Engineer: The target is mouse acyl-coenzyme A thioesterase 13: MSSMTQNLREVMKVMFKVPGFDRVLEKVTLVSAAPEKLICEMKVEEQHTNKLGTLHGGLTATLVDSISTMALMCTERGAPGVSVDMNITYMSPAKIGEEIVITAHILKQGKTLAFASVDLTNKTTGKLIAQGRHTKHLGN

The starting antibody Fv, numbered sequentially along each chain, is: VH: QVQLQESGPGLVKPSETLSLTCTVSGFSVSSSLWHWVRQAPGKGLEWLGVILTGGAKHYNTPFTSRLTISVDTSKNQFSLKLSSVTAADTAVYYCARAKKLLIQHWGQGTLVTVSS VL: EIVLTQSPDFQSVTPKEKVTITCRASQSIDEVFHWYQQKPDQSPKLLIKHATELVSGIPSRFSGSGSGTDFTLTINSLEAEDAATYYCQQTFKLPLTFGQGTKLEIK

Folding the sequences together gives this model.
């Protein structure tokens, strides 16, 4: 296991496994971390779903936000930054019991802004569940 | 040119609260993970805790009941409060900037003495 | 909590000689392990990250080796400016921990 992946798992404890809103992501597991690319997985469980038993659209947005931020932290310069803009396209439902793969890419990192994409796909079929873009301000 | 500067009272009475501020220049406090580390005179380094910009934090086990780390984005500062201090809390206190969990930049350190 | 134990606590060394400092972890930490140098009245400075990666700007006489539980810092040809205290650190698991330190003095 690379040191980048292990370091990021410990950061995930700080972000997702303590009391607070982000604990909703405590079931997310890190598959791999590399410069400008991050792959995570999550099994859809009842607490992740809307009234129809499919992945809640708000949770999808939270995944886009948090997983792209973690990807930014993996870059040589990267830091968590603050959100400027987030756009999400919902394409297919994900049902209870299905596993989803969350793949984040850093598309570009300038001096003050970073641009990321996040795809949510069904682990078994590869079907695209949702796709997000996230623009973050890096501070300095 | 990242610069971190600790400030606060150098003398604190037993049972009171130790309060320090780290002023950050060259980086936005919103853009990093921030640590506090201390070093008792003649002793080794002791990690106190970390805070992320979103407010998520983790404290070293002995300090969970006494330590508060916070961020003030309007002043580009982060801070430490350690309550109920004793002579054992006398140390040089360092603020630090990290990528992920690896500390890359240290402040110059400030000595805090706990004495009556 | 992962305990890091350094050896030796103190070493008095002759310039231009090879110096070896060791650090042992209480459990495997892979290579998620780092070395710092602290000169008197100064803040610590990162020397080697991830067990073996020399940080930019650090002289090539410094090297690191090891993985798992046993790690070594080597200074191949000691310079007078290397007189300092050296600390190992792990970032494998919270809480972050440091070794107790190894003080090097020049004869």
């Amino acid at each position: 296991m690379s040191s980048m992946t292990q370091n990021l798992r410990e950061v995930m404890k700080v972000m997702f496994k303590v009391p607070g809103f982000d604990r909703v992501l405590e079931k997310v597991t890190l598959v791999s971390a590399a410069p400008e690319k991050l792959i995570c997985e999550m099994k859809v469980e009842e607490q992740h779903t809307n009234k129809l038993g499919t992945l809640h659209g708000g949770l999808t947005a939270t995944l886009v936000d948090s997983i792209s931020t973690m990807a930014l932290m993996c870059t040589e310069r990267g830091a968590p930054g603050v959100s400027v803009d987030m756009n999400i396209t919902y394409m297919s439902p994900a049902k209870i019991g299905e596993e989803i793969v969350i793949t984040a890419h850093i598309l570009k990192q300038g001096k003050t802004l970073a641009f990321a994409s996040v795809d949510l796909t069904n682990k078994t079929t590869g079907k695209l569940i949702a796709q997000g873009r996230h623009t973050k301000h890096l501070g300095n | 040119q990242v610069q971190l500067q600790e400030s606060g009272p150098g003398l604190v009475k037993p049972s009171e609260t130790l309060s320090l501020t780290c002023t950050v220049s060259g980086f936005s406090v919103s853009s990093s993970l921030w640590h506090w580390v201390r070093q008792a005179p003649g002793k080794g380094l002791e990690w106190l805790g970390v805070i992320l910009t979103g407010g998520a934090k983790h404290y070293n086990t002995p300090f969970t009941s006494r330590l508060t780390i916070s961020v003030d984005t309007s002043k580009n500062q982060f801070s430490l409060k350690l309550s109920s201090v004793t002579a054992a809390d006398t140390a040089v206190y360092y603020c630090a900037r990290a990528k992920k969990l690896l500390i890359q930049h240290w402040g110059q350190g400030t000595l805090v003495t706990v004495s009556s | 909590e992962i305990v890091l134990t350094q050896s030796p606590d103190f070493q008095s060394v002759t310039p231009k000689e090879k110096v070896t400092i060791t650090c042992r972890a209480s459990q495997s930490i892979d290579e998620v392990f780092h070395w710092y140098q602290q000169k008197p009245d100064q803040s610590p400075k990162l020397l080697i990250k991830h067990a073996t990666e020399l940080v930019s700007g650090i002289p090539s006489r410094f090297s690191g080796s090891g993985s798992g539980t046993d790690f070594t810092l080597t200074i191949n040809s000691l310079e007078a400016e290397d007189a300092a205290t050296y600390y190992c650190q792990q970032t494998f698991k919270l809480p972050l921990t440091f070794g107790q330190g190894t003080k090097l003095e020049i004869k």

Analyst: All structures and binding effects here are computed, and it would take experiments to confirm them.

Engineer: What does VH L33E do in CDR-H1?

Analyst: It ranks higher than the start and becomes the working design. Leucine only grazes target Val11 and Met73, and glutamate keeps just the faint Val11 contact. Nearby, VH Leu52 trades target Met15 for Val11, VH Thr53 settles against target Pro80, and VH Lys100 meets target Met4. Glutamate has no evident charged partner on the target, so the benefit may come from how the neighbouring loops sit.

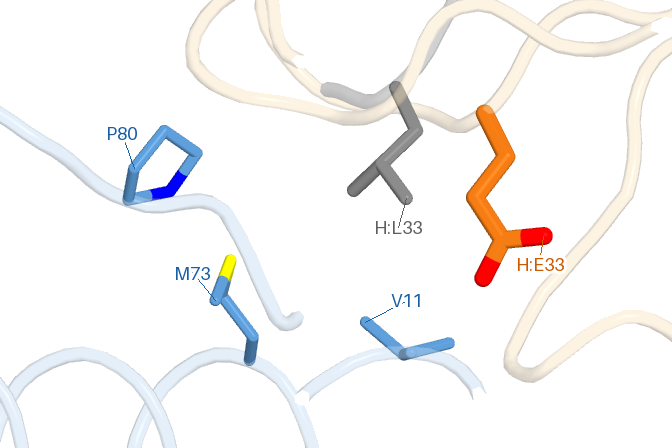
VH L33E, with the old side chain in gray, the new one in orange, and target Val11, Met73 and Pro80 in blue. These views use one predicted model apiece and draw its polar contacts as dashes; the text goes by what most predictions agree on, which may be fewer bonds.

Engineer: How about VH S28P, T53P and K57T together?

Analyst: This mutant is a far better predicted binder, and all three replacements are kept. VH position 28, in CDR-H1, has no lasting target contact before or after. In CDR-H2, Pro53 rests on target Pro80 as threonine does, while Thr57, like lysine, only skims target Val14 and Val18. VL Val32 loses its packing against target Gln6, and VL His50 against target Ser3. These contacts don't explain the gain. Proline restricts the backbone and might steady the loops, but no single replacement can take the credit.

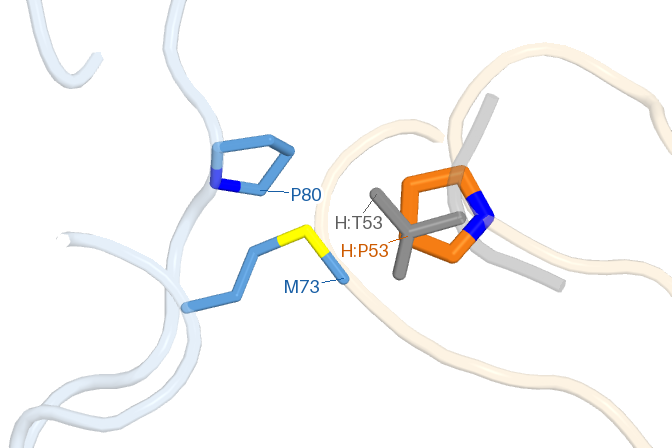
VH T53P with target Met73 and Pro80.

Engineer: What happens with VL K93Q in CDR-L3?

Analyst: It is predicted to be neutral, so lysine stays. Both side chains lie against target Glu10, while a backbone hydrogen bond to target Asn7 passes from VL Thr91 to VH Lys100. Despite the acidic neighbour, the positive charge appears dispensable.

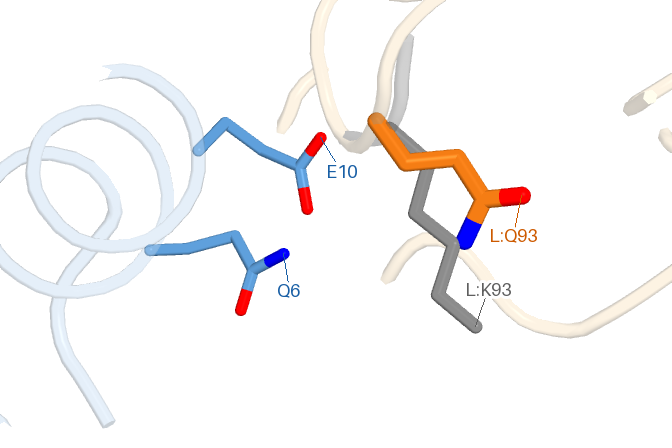
VL K93Q with target Gln6 and Glu10.

Engineer: And VH H58K in CDR-H2?

Analyst: The mutant ranks about level with the working design, which keeps histidine. Either residue leans on target Val14, suggesting that the hydrocarbon stretch of lysine can substitute for the ring.

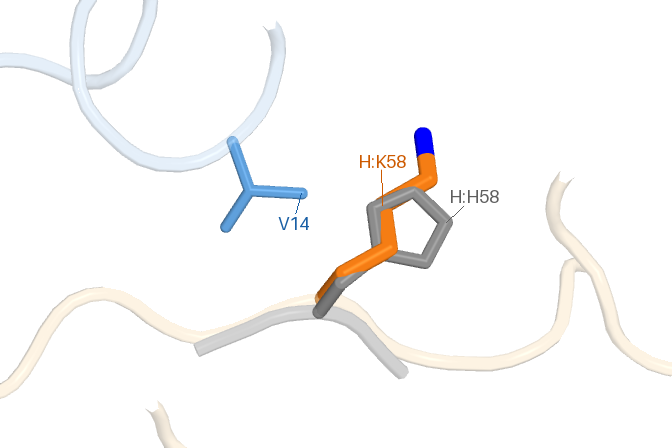
VH H58K with target Val14.

Engineer: How does VH S31F fare in CDR-H1?

Analyst: It ranks about the same and is not adopted. Serine only brushes the target loop at Gly78, Ala79 and Pro80. Phenylalanine spreads across target Ala79, Pro80, Gly81, Val82, Leu138 and Gly139, and packing appears elsewhere too, including VH Lys100 against target Cys74. Covering more surface is evidently not enough to improve the prediction.

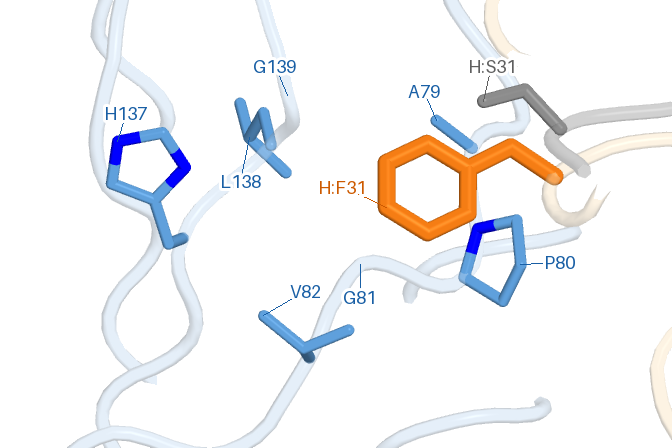
VH S31F with target Ala79 to Val82 and His137 to Gly139.

Engineer: What about VH S31Q?

Analyst: This replacement is predicted to be beneficial and joins the working design. In place of serine's glancing contacts, glutamine fits against target Pro80 and Gly81 and hydrogen-bonds to the Gly81 backbone. Loops often leave backbone groups free to pair, and glutamine probably has both the reach and the polar tip to use one.

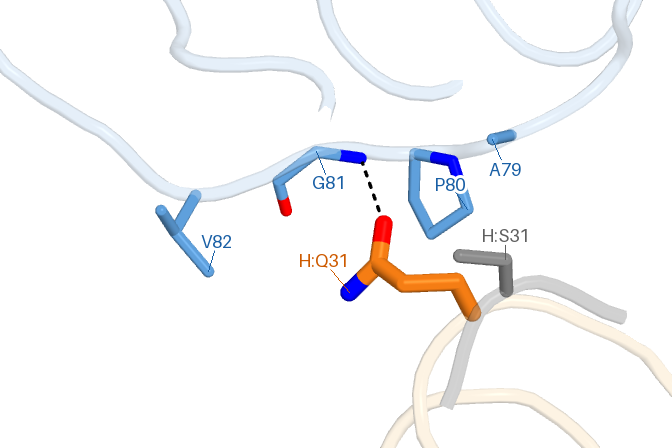
VH S31Q with target Ala79, Pro80, Gly81 and Val82.

Engineer: In CDR-H3, what is the effect of VH K99H?

Analyst: The prediction is neutral, and lysine remains. Its hydrogen bond to the backbone of target Glu76 gives way to one from histidine to the backbone of Thr75, and VH Pro53 picks up target Met73. One bond to this target loop seems about as useful as the other.

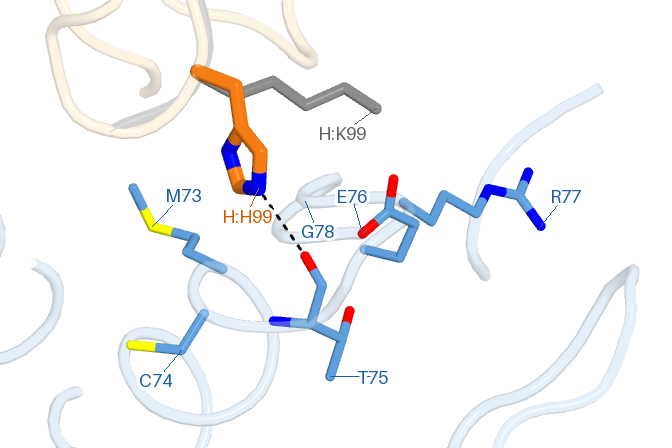
VH K99H with target Met73 through Gly78.

Engineer: Where does VL H50Q, in CDR-L2, rank?

Analyst: About level, so it is set aside. Histidine lightly touches target Ser3, and glutamine is similarly loose against Ser3 and Asn7. The backbone hydrogen bond to target Asn7 again moves from VL Thr91 to VH Lys100. Neither histidine nor glutamine engages closely, which may be why the exchange matters little.

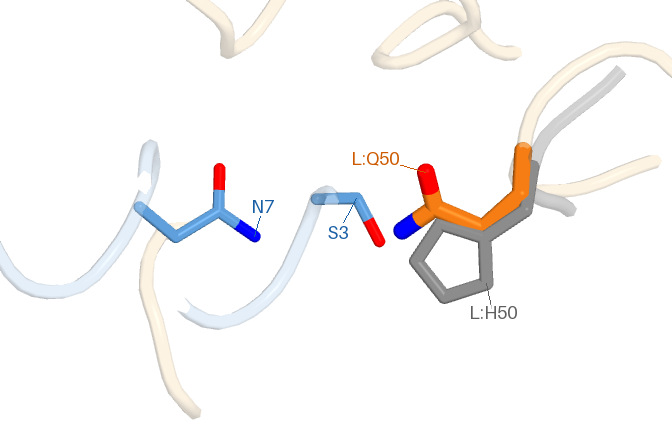
VL H50Q with target Ser3 and Asn7.

Engineer: What does VH L101T do in CDR-H3?

Analyst: It gives a poorer predicted binder, so leucine stays. Leucine sits against Val11 on a target helix, whereas threonine gives that up and hydrogen-bonds to target Asn7. VH Leu52 also loses target Val11 and Met15. VH Lys100 gains contacts with target Cys74 and Thr75 and takes over the Asn7 bond from VL Thr91. The likely lesson is that the added polar contacts cannot repay the lost hydrophobic packing.

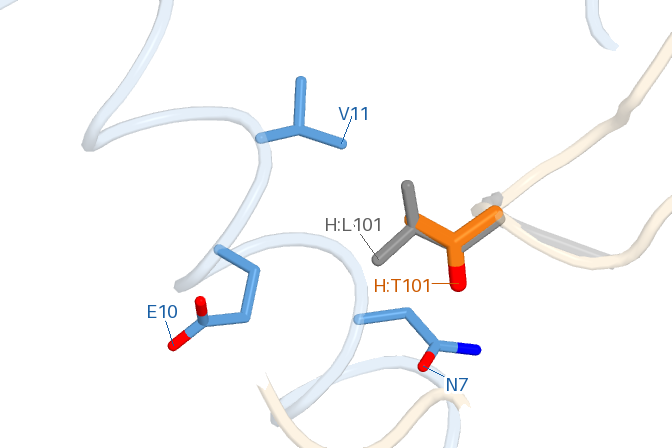
VH L101T with target Asn7, Glu10 and Val11.

Engineer: Suppose VH I103M is combined with VL V32S and F92Y?

Analyst: The combination ranks lower and is dropped. VH position 103, in CDR-H3, makes no sustained target contact with either residue. In CDR-L1, valine's packing against target Ser3 is exchanged for a serine hydrogen bond to target Asn7, while VL Thr91 loses its backbone bond to that residue. In CDR-L3, tyrosine preserves phenylalanine's contacts with target Gln6. The rearrangement around target Asn7 could contribute, but this mutant doesn't isolate a cause.

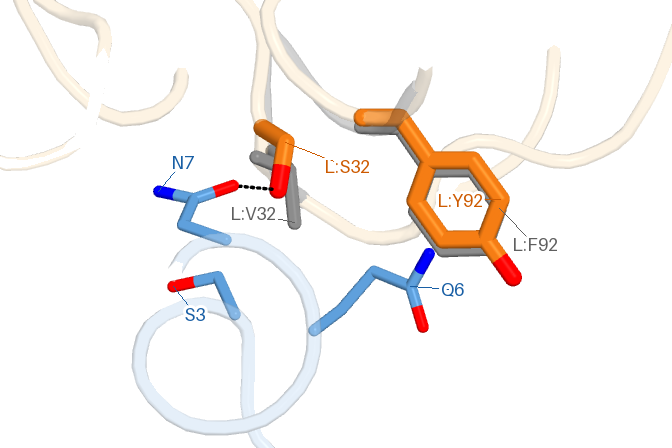
VL F92Y and V32S with target Ser3, Gln6 and Asn7.

Engineer: And VL F92Y alone?

Analyst: It is predicted to be neutral, and phenylalanine is retained. Both rings lie against target Gln6, and the backbone hydrogen bond to it persists. New contacts elsewhere, such as a hydrogen bond from VH His58 to target Lys17, bring no net gain. The preceding loss therefore probably involves VH I103M, VL V32S or an interplay among the replacements.

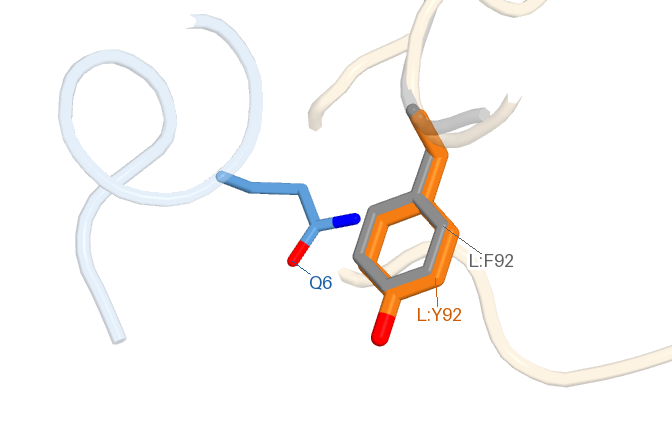
VL F92Y with target Gln6.

Engineer: Back in CDR-H1, how does VH Q31H compare?

Analyst: It is predicted to be deleterious, so glutamine stays. Histidine contacts target Ala79 and Pro80 but lacks glutamine's packing and hydrogen bond at Gly81. VH Leu52 slips off target Met15 and VH Pro53 off target Pro80, although VH Lys99 gains a bond to the target Thr75 backbone. The rigid ring may be unable to put a polar group where the flexible amide does.

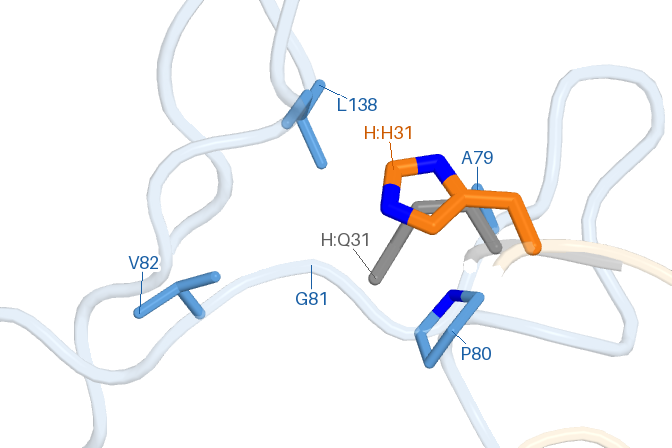
VH Q31H with target Ala79 to Val82 and Leu138.

Engineer: What comes of VH Q31N and H58K with VL V32A?

Analyst: That mutant is a far poorer predicted binder, and none of it carries forward. Asparagine, one carbon shorter than glutamine, leaves target Gly81, rests on Ala79 and Pro80, and bonds to the Leu138 backbone instead. VH Lys58 still meets target Val14, while VL Ala32 only grazes target Ser3 and Asn7 in place of valine's closer fit to Ser3. VH Leu52 loses target Met15, and the hydrogen bonds around target Asn7 rearrange. Since VH H58K alone is neutral in an earlier design, suspicion falls on the other two, but their shares can't be separated.

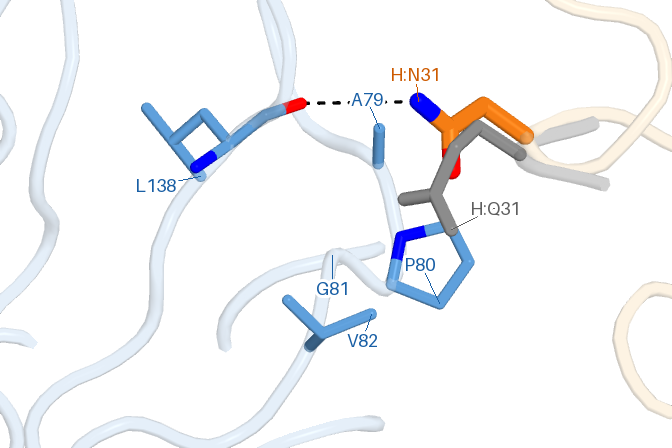
VH Q31N with target Ala79 to Val82 and Leu138.

Engineer: How does VH Q31W do?

Analyst: It ranks lower, and the working design keeps glutamine. Tryptophan covers target Pro80 and Gly81 and extends to Ala79, Leu138 and Gly139, but makes no hydrogen bond to Gly81. As with histidine, VH Leu52 loses target Met15 and VH Pro53 loses target Pro80. Its breadth apparently cannot offset the missing bond and the looser CDR-H2 packing.

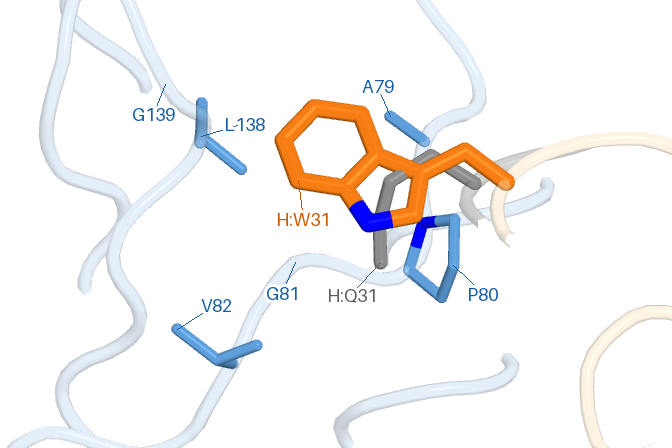
VH Q31W with target Ala79 to Val82, Leu138 and Gly139.

Engineer: What about VH K100L in CDR-H3?

Analyst: The mutant is a better predicted binder and becomes the working design. Lysine hovers near target Met4, Asn7, Met73, Cys74 and Thr75 without settling on any. Leucine nestles against target Cys74, and VH Lys99 gains a hydrogen bond to the target Thr75 backbone. With methionines and a cysteine around it, this spot plausibly suits a hydrophobic side chain better than a charge, which is costly to remove from water.

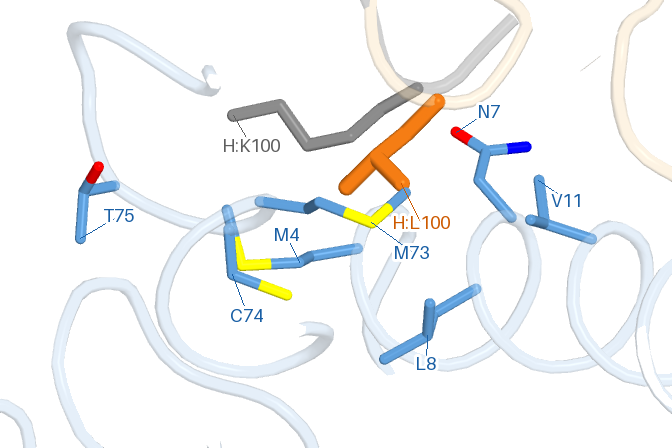
VH K100L with target Met4, Asn7, Leu8, Val11 and Met73 to Thr75.

Engineer: What is predicted for VL F92N in CDR-L3?

Analyst: A neutral effect, so phenylalanine stays. Asparagine keeps both the packing and the backbone hydrogen bond with target Gln6, suggesting that no ring is needed. VH Leu100 adds a backbone bond to target Asn7, while VL Lys93 leaves target Glu10 and comes near the like charge of target Lys13. Those shifts may offset each other.

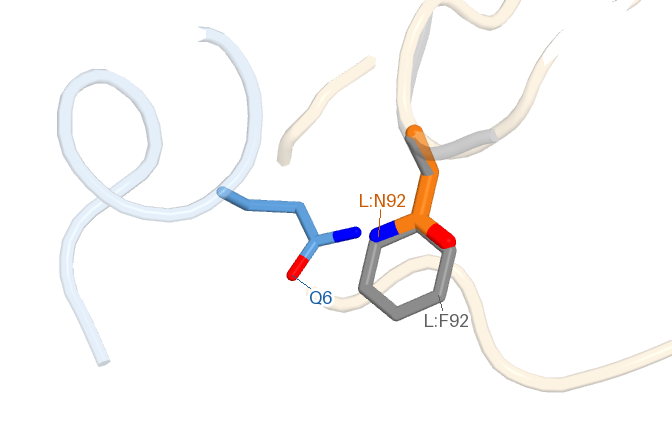
VL F92N with target Gln6.

Engineer: How does VH H58K behave in this working design?

Analyst: Again it ranks about the same and is left out. Lysine takes over histidine's contact with target Val14, so the position's tolerance holds with VH Gln31 and Leu100 present.

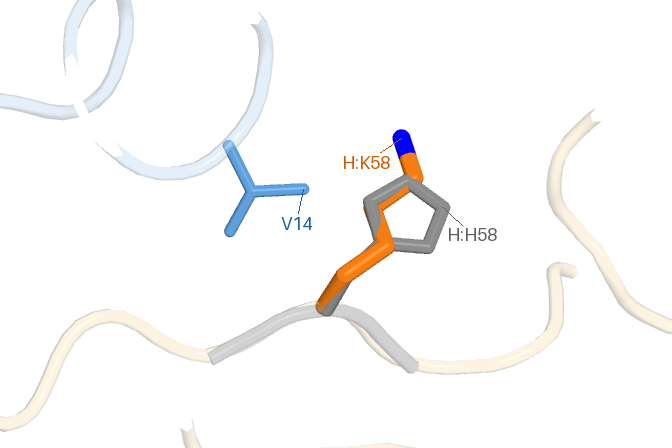
VH H58K with target Val14.

Engineer: And its CDR-H2 neighbour, VH T57I?

Analyst: That replacement is predicted to be neutral, and threonine remains. Both residues sit at the fringe of target Val14 and Val18. Added hydrophobicity presumably offers little when the side chain does not get close enough to pack.

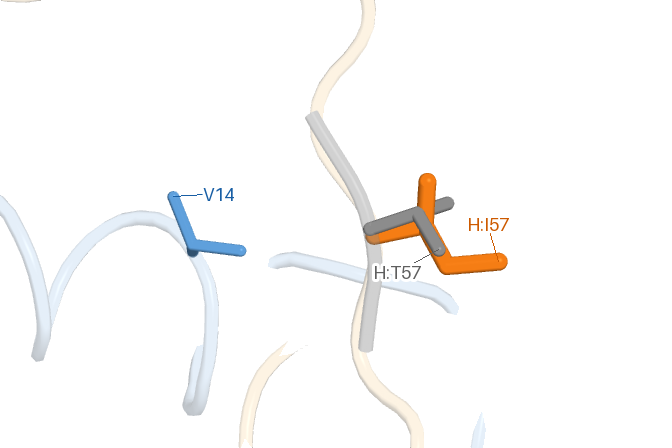
VH T57I with target Val14.

Engineer: Which design ranks highest overall?

Analyst: The one carrying VH S28P, S31Q, L33E, T53P, K57T and K100L, with VL unchanged. It is a far better predicted binder than the start, and its interface is modelled with confidence. Its sequence is: VH: QVQLQESGPGLVKPSETLSLTCTVSGFPVSQSEWHWVRQAPGKGLEWLGVILPGGATHYNTPFTSRLTISVDTSKNQFSLKLSSVTAADTAVYYCARAKLLLIQHWGQGTLVTVSS VL: EIVLTQSPDFQSVTPKEKVTITCRASQSIDEVFHWYQQKPDQSPKLLIKHATELVSGIPSRFSGSGSGTDFTLTINSLEAEDAATYYCQQTFKLPLTFGQGTKLEIK

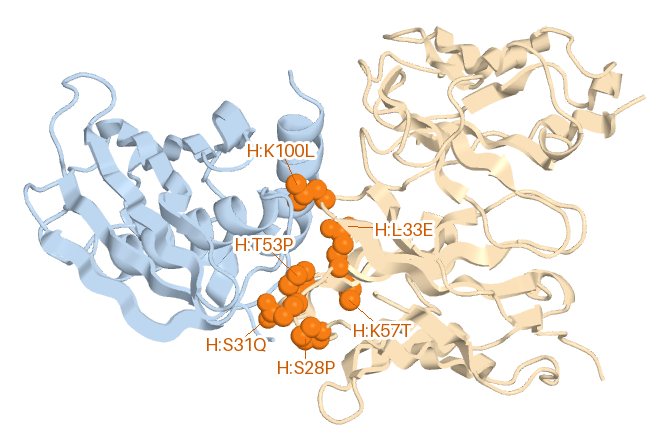
The whole final complex, with the target in pale blue, the binder in pale orange, and side chains that differ from the start as orange spheres.

Engineer: So what does this target want from a binder?

Analyst: The predictions favor hydrophobic side chains against its helices: VH Leu101 on target Val11, VH Leu52 across target Val11, Val14 and Met15, and VH Leu100 on target Cys74. VH Ala56 and His58 add cover for target Val14. Along the target loop they favor polar side chains that reach the backbone, especially VH Gln31 at target Gly81, with lysine or histidine serving at VH position 99. They also favor VH Glu33 over leucine, and VH Pro28, Pro53 and Thr57 as a set, though the reasons are less clear.

On VL, Thr91, Phe92 and Leu94 make backbone hydrogen bonds to target Asn7, Gln6 and Glu10 respectively, while Val32 and His50 rest on target Ser3. VL positions 50, 92 and 93 tolerate the single replacements tried, as do VH positions 57 and 58.

The predictions argue against exchanging VH Gln31 for a ring, trading the packing of VH Leu101 for a small polar side chain, or restoring lysine at VH position 100. Shrinking VL Val32 also deserves caution, although that evidence comes only from combined replacements.